An arginine on a strand stands apart in this site, which is otherwise built mostly from helices, with charged side chains set among nonpolar ones. The target is a YCII-related domain-containing protein from Actinomycetes, possibly just one domain of it, and the binder is a helical minibinder of 75 residues.

Target sequence: MRYLMMIAGLESALPSDEEVVADPAHGDWLREMRRRGVLVTAARLRGSEDATSVQVRDDAVLIADGPFAESKEQIAGFALLDCRDLDEAIEVAAAHPVARVGVIEVRPLWE

Starting binder: SPEDREAVRALVEKMEAALRRTGDPKEVFTQAADDFFMTDNPAVERAAIDIMKRLAPKIEPQARETLERLIRRLE

Folding the sequences together gives this model.
Amino acid sequence: MRYLMMIAGLESALPSDEEVVADPAHGDWLREMRRRGVLVTAARLRGSEDATSVQVRDDAVLIADGPFAESKEQIAGFALLDCRDLDEAIEVAAAHPVARVGVIEVRPLWE
Amino acid sequence: SPEDREAVRALVEKMEAALRRTGDPKEVFTQAADDFFMTDNPAVERAAIDIMKRLAPKIEPQARETLERLIRRLE
Repeated sequence: MRYLMMIAGLESALPSDEEVVADPAHGDWLREMRRRGVLVTAARLRGSEDATSVQVRDDAVLIADGPFAESKEQIAGFALLDCRDLDEAIEVAAAHPVARVGVIEVRPLWE
Repeated sequence: SPEDREAVRALVEKMEAALRRTGDPKEVFTQAADDFFMTDNPAVERAAIDIMKRLAPKIEPQARETLERLIRRLE
């Protein structure tokens, strides 16, 4: 069963990109979850300053800088997981280094 | 092998394109590090390390030391 894993936190509290990749826990997580066959893909996202919001209203395209939701916690990355069940998805998310300093949401895909 | 050469070429092209698009060697370095961890292909692992080594001198000194320690750990 597939799950979207959203990795989030206060941008001021999250580690920098160099701190993330230099942390042995980061590489260990990627290798282990790939080895288990539960990691379909993952990516880090640029900060909220690089977000663009797009809407169409009355046939007009409305474009705004920044994320569409006002929130203290911002998405910093994601993974697509293929797990046996929610318990495995929770285990995988809990093992991610950012879970200690931010918040990780897992949400099942429609299948 | 031909498959190994194609995989290495694809990685190099991806990283060159990312550098042209972003102009940010640190961002491209960290993407190459992720690709190193996400592959089980030794040829791609070596190519990712080579890319990181080539980018490191172009990164500001404060971050460079941390990232050079990463390179040494992976070699």

All structures and effects here come from comparing computed models of the interface, and none is measured. Each candidate carries one or more replacements in the binder and is judged against the baseline, the best design up to that point.

Q: Relative to the baseline, would K26H be expected to raise or lower binding to the target?

A: Lower it sharply, most likely. Lys26, on the binder's second helix, forms a salt bridge with the target's Glu18. With histidine there, no reliable complex emerges. Histidine is shorter and mostly uncharged, so it probably cannot maintain that pairing.

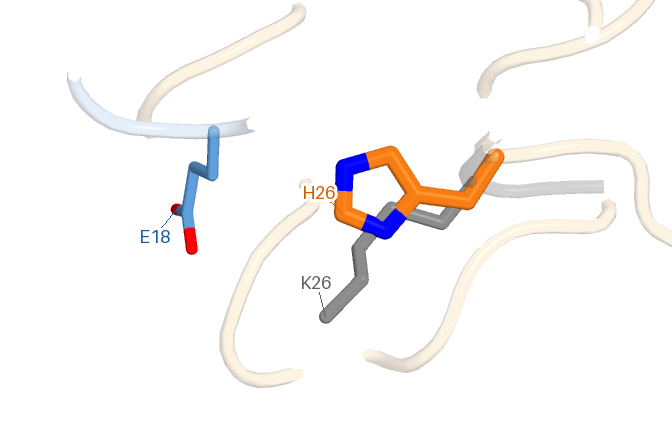
K26H is shown with the target's Glu18, with the old side chain in gray, the new one in orange and target residues in blue. Only one of the repeated predictions is pictured each time, with dashes for its possible hydrogen bonds; a bond that most other predictions lack is treated as absent in the text.

Q: Can you tell me what D40S does to predicted affinity?

A: It leaves it about unchanged. The binder's Asp40 sits in a loop and only grazes the target's Arg34, as does serine, so the negative charge seems to contribute little. The binder's Met38 also loses contact with the target's Leu30, at no evident net cost. The baseline stays.

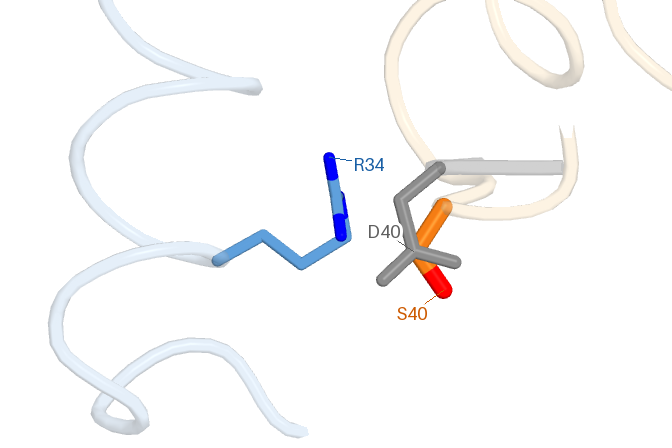
D40S is shown beside the target's Arg34.

Q: Does L67V strengthen the modelled binding?

A: No, predicted binding gets much weaker. Leu67, on the binder's fourth helix, rests against the target's Glu18, and the valine candidate has no dependable placement. Valine has less reach and suits helices less well, and either could matter.

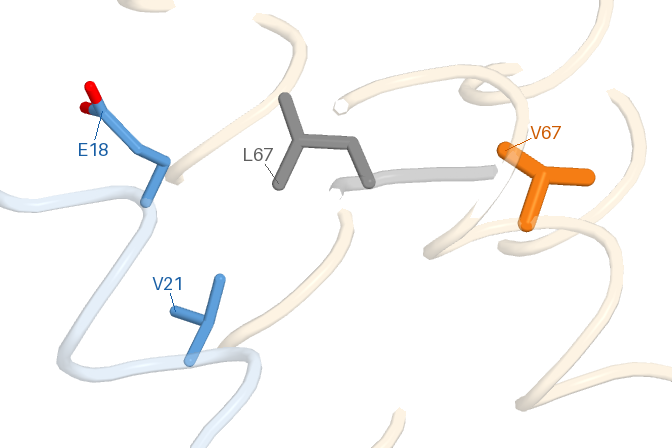
L67V is overlaid on the earlier design's pose, with the target's Glu18 and Val21.

Q: Would M38A tighten or loosen the predicted grip on the target?

A: Loosen it greatly. Met38, on the binder's second helix, lies against the target's Leu30 and makes a backbone hydrogen bond to the target's Arg34. With alanine, the docking becomes uncertain. Alanine retains the backbone groups, which points to the lost nonpolar bulk as the likely cause.

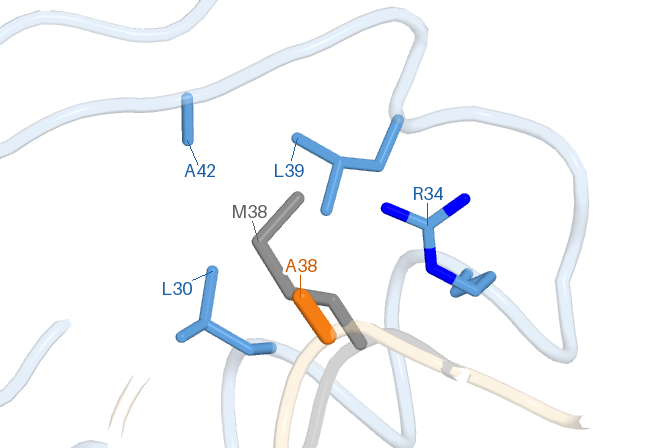
M38A is shown with the target's Leu30, Arg34, Leu39 and Ala42.

Q: Would M38G be expected to raise or lower binding?

A: Lower it a great deal, most likely. Glycine removes the whole side chain that meets the target's Leu30, and the model cannot settle on a complex. Glycine also tends to loosen helices, but since alanine fares badly too, missing bulk is the simpler inference.

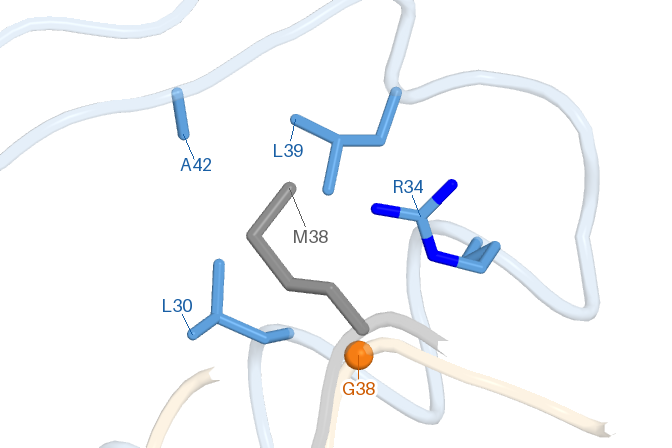
M38G is shown among the target's Leu30, Arg34, Leu39 and Ala42.

Q: What do D34G and F37R together do to predicted affinity?

A: They lower it steeply. On the binder's second helix, Asp34 hydrogen-bonds to the target's His26 and forms a salt bridge with its Arg44, while Phe37 covers the target's Gly27, Leu30 and Arg31. The candidate yields no trustworthy arrangement. It removes an acid and brings positive charge toward an arginine-rich surface, but the two effects cannot be separated.

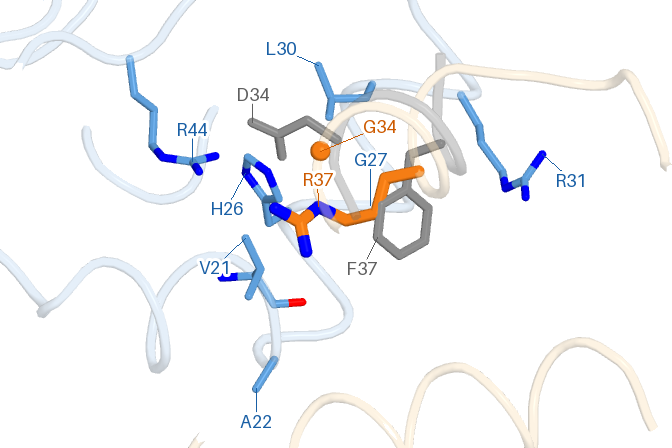
D34G and F37R are overlaid on the earlier design's pose, with target residues including His26, Leu30, Arg31 and Arg44.

Q: Do K26L and F36L strengthen binding in the model?

A: No, it is predicted to be far weaker. The binder's Lys26 pairs with the target's Glu18, and the binder's Phe36 leans on the target's Arg31. With leucine at both positions, the binding mode is unresolved. Losing the positive charge would fit the K26H result, though the lost aromatic ring may also contribute.

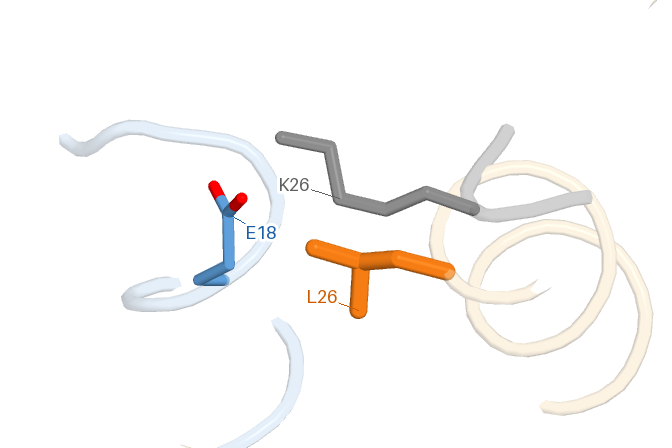
K26L is shown beside the target's Glu18.

Q: Would Q31L with L70I tighten or loosen the modelled grip?

A: Loosen it considerably. Gln31, on the binder's second helix, only brushes the target's Arg44, while Leu70 on the fourth helix sits against the target's Val21. This candidate has no convincing fit. Isoleucine branches closer to the backbone and may meet Val21 poorly, and leucine at 31 cannot hydrogen-bond through its side chain. Neither is tested alone.

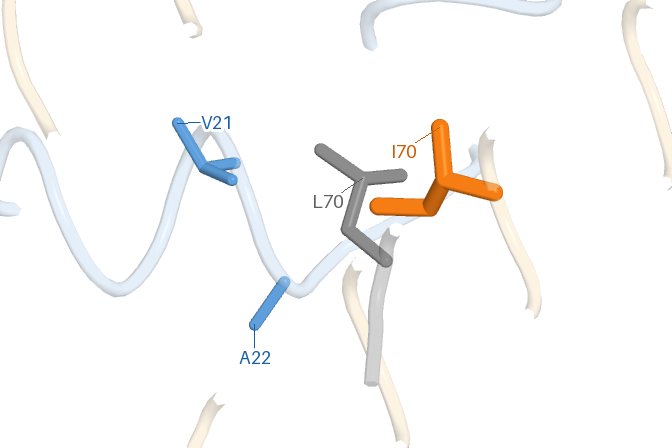
L70I is shown with the target's Val21 and Ala22.

Q: Relative to the baseline, would F37I with E45I be expected to raise or lower binding?

A: Lower it substantially, most likely. Both positions meet the target's Arg31: the binder's Phe37 lies against it, and Glu45 on the binder's third helix forms a salt bridge with it. Isoleucine offers neither a flat ring nor a charge, and the complex is left poorly defined. This pair cannot show which loss matters more.

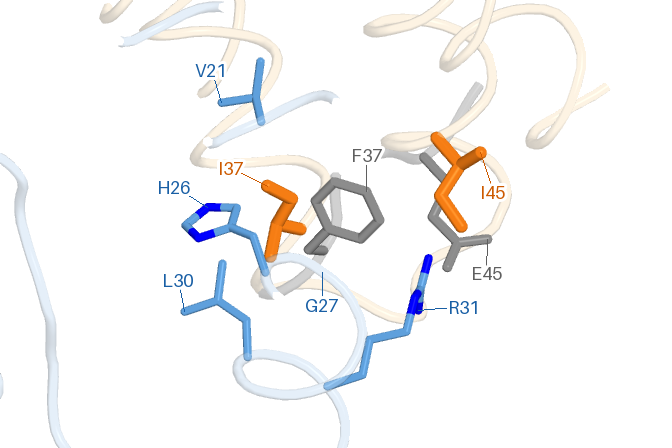
F37I and E45I are overlaid on the earlier design's pose, with target residues including Gly27, Leu30 and Arg31.

Q: Can you tell me what T30V does to predicted affinity?

A: It raises it. Thr30, on the binder's second helix, touches the target's Asp17 and Val21 and hydrogen-bonds to its Arg44. Valine, nearly the same shape with a methyl in place of the hydroxyl, keeps the Asp17 and Val21 contacts and lies against Arg44 without those bonds. Nonpolar packing apparently suits this spot better. T30V enters the baseline.

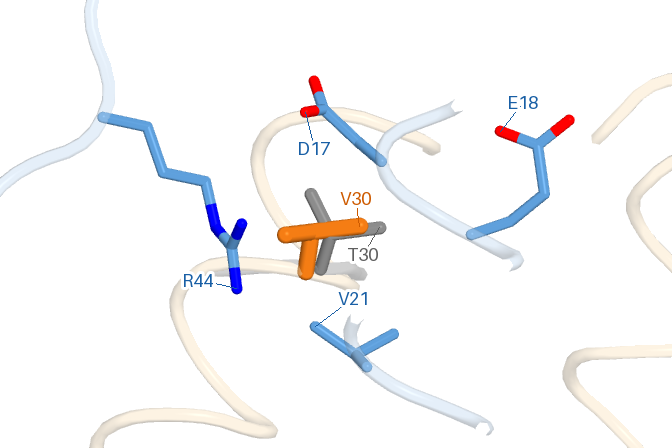
T30V is shown with the target's Asp17, Glu18, Val21 and Arg44.

Q: Do R21Y and M38L strengthen the modelled binding?

A: Yes, they are predicted to strengthen it. Position 21, on the binder's first helix, makes no lasting contact with the target as either arginine or tyrosine. The binder's Leu38 keeps methionine's contact with the target's Leu30, though the backbone hydrogen bond to Arg34 disappears. Leucine may supply enough bulk with less flexibility, but an indirect effect of tyrosine is also possible. Both replacements are carried forward.

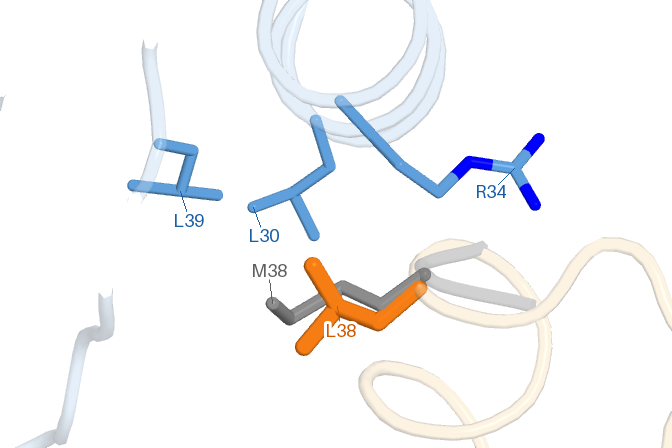
M38L is shown with the target's Leu30, Arg34 and Leu39.

Q: Would L38V with R73F tighten or loosen the predicted grip?

A: Loosen it severely. The binder's Leu38 meets the target's Leu30, and Arg73 on the fourth helix hydrogen-bonds to the backbone of the target's Ala22 while resting on its Pro24. The candidate cannot be placed with any certainty. Valine may be too short, echoing alanine and glycine, and a phenylalanine side chain cannot donate that hydrogen bond. Either could be responsible.

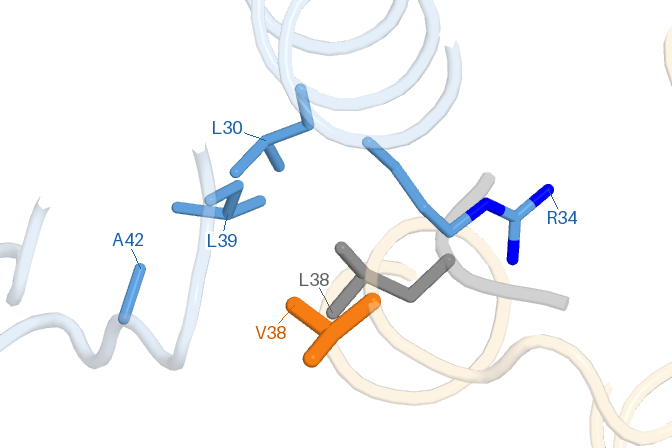
L38V is shown with the target's Leu30, Arg34, Leu39 and Ala42.

Q: Would F37I on its own be expected to raise or lower binding?

A: Lower it sharply, most likely. The binder's Phe37 spreads over the target's Gly27, Leu30 and Arg31, and with isoleucine no clear docking remains. Glycine leaves an open patch on a helix that a flat ring can cover, so shape probably matters as much as nonpolar character. That reading also fits the earlier candidates with arginine or isoleucine here.

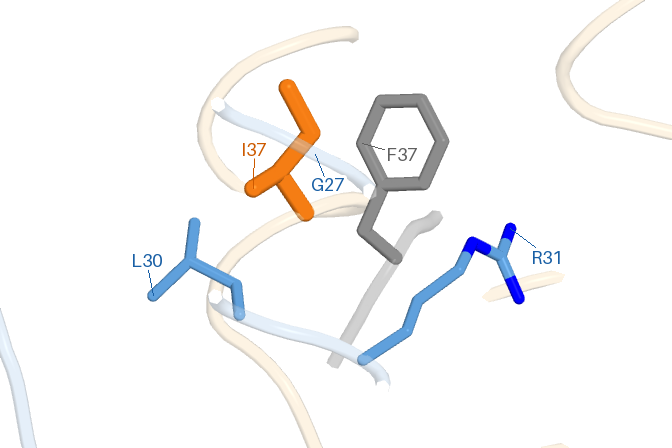
F37I is shown with the target's Gly27, Leu30 and Arg31.

Q: What does F36P do to predicted affinity?

A: It lowers it drastically. In this baseline the binder's Phe36 only skims the target's Arg31, yet the proline candidate gives no credible complex. So slight a contact does not explain the drop. Proline lacks the backbone amide hydrogen a helix needs, and it may distort the stretch carrying the binder's Phe37 and Leu38.

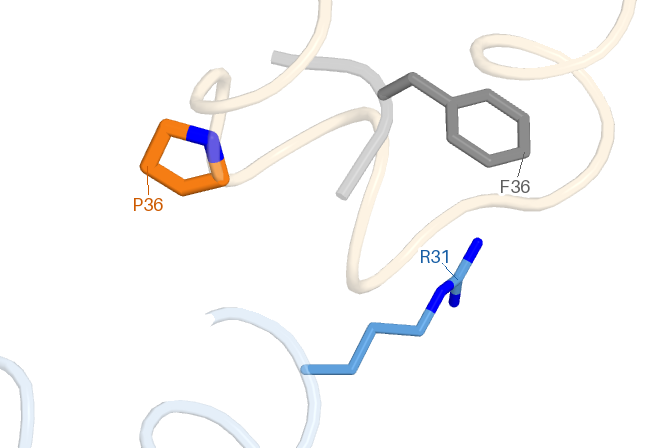
F36P is overlaid on the earlier design's pose, with the target's Arg31.

Q: Does E45R strengthen binding in the model?

A: No, predicted binding gets weaker. The binder's Glu45 forms a salt bridge with the target's Arg31, whereas arginine puts a second positive charge close to it. Attraction turning to repulsion is the likely cause, and the baseline keeps its glutamate.

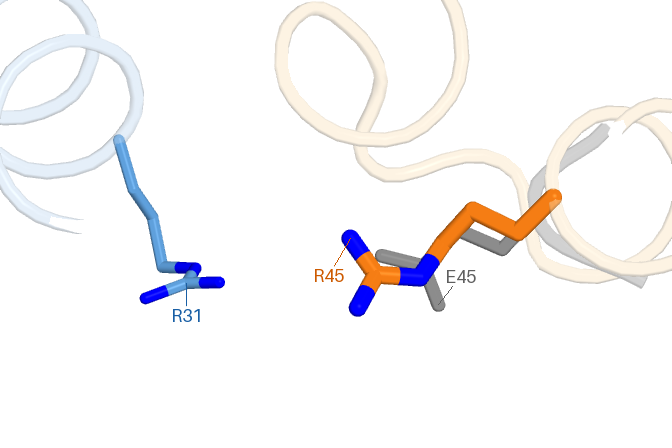
E45R is shown beside the target's Arg31.

Q: Would E27Y tighten or loosen the predicted grip?

A: Tighten it. Glu27, on the binder's second helix, forms a salt bridge with the target's Arg46, and tyrosine gives this up without gaining a steady partner. Elsewhere, the binder's Gln31 gains a hydrogen bond to the target's Arg44, Leu38 reaches the target's Leu39, and Thr66 meets the target's Glu18. The benefit may therefore be indirect, through a small shift in how the binder sits. E27Y is kept.

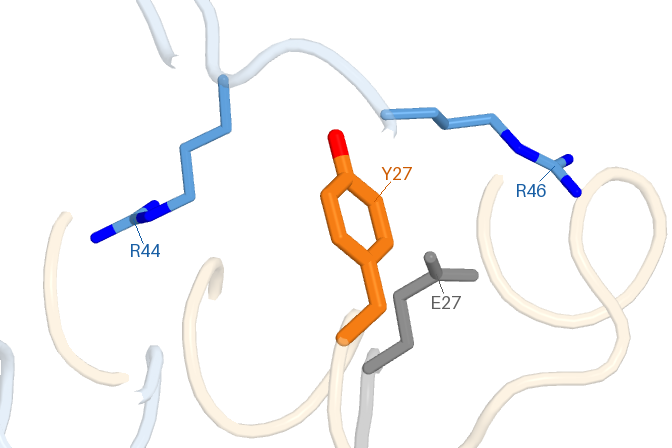
E27Y is shown with the target's Arg44 and Arg46.

The best design overall combines R21Y, E27Y, T30V and M38L. Its predicted binding is far better than that of the start, and its interface is modelled with confidence.

Final binder: SPEDREAVRALVEKMEAALRYTGDPKYVFVQAADDFFLTDNPAVERAAIDIMKRLAPKIEPQARETLERLIRRLE

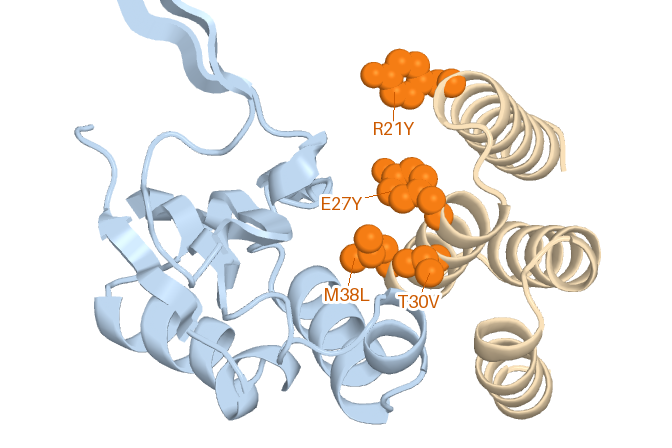
The whole final complex shows the target in pale blue, the binder in pale orange and the side chains that differ from the start as orange spheres.

The predictions favor a binder whose second and fourth helices lay nonpolar side chains against the target. On the second helix, that means valine at 30 against the target's Val21 and Arg44, phenylalanine at 37 over Gly27, Leu30 and Arg31, and a sizeable side chain such as leucine at 38 against Leu30 and Leu39. On the fourth, Leu67 joins Ala63 and Thr66 against the target's Glu18, while Leu70 covers its Val21 and Ala22.

Polar partners complete the modelled interface, led by a lysine at binder position 26 for the target's Glu18. The binder's Asp34 engages His26 and Arg44, Gln31 also bonds to Arg44, and Arg73 reaches the backbone of Ala22. These three, like Leu70, are only changed in pairs, so their individual importance is less certain.

The predictions argue against histidine at binder position 26, proline at 36, isoleucine at 37, very small side chains at 38, valine at 67 and a positive charge at 45. They are more forgiving about the acid at 40 and the salt bridge from position 27, so each charged pair is best judged on its own.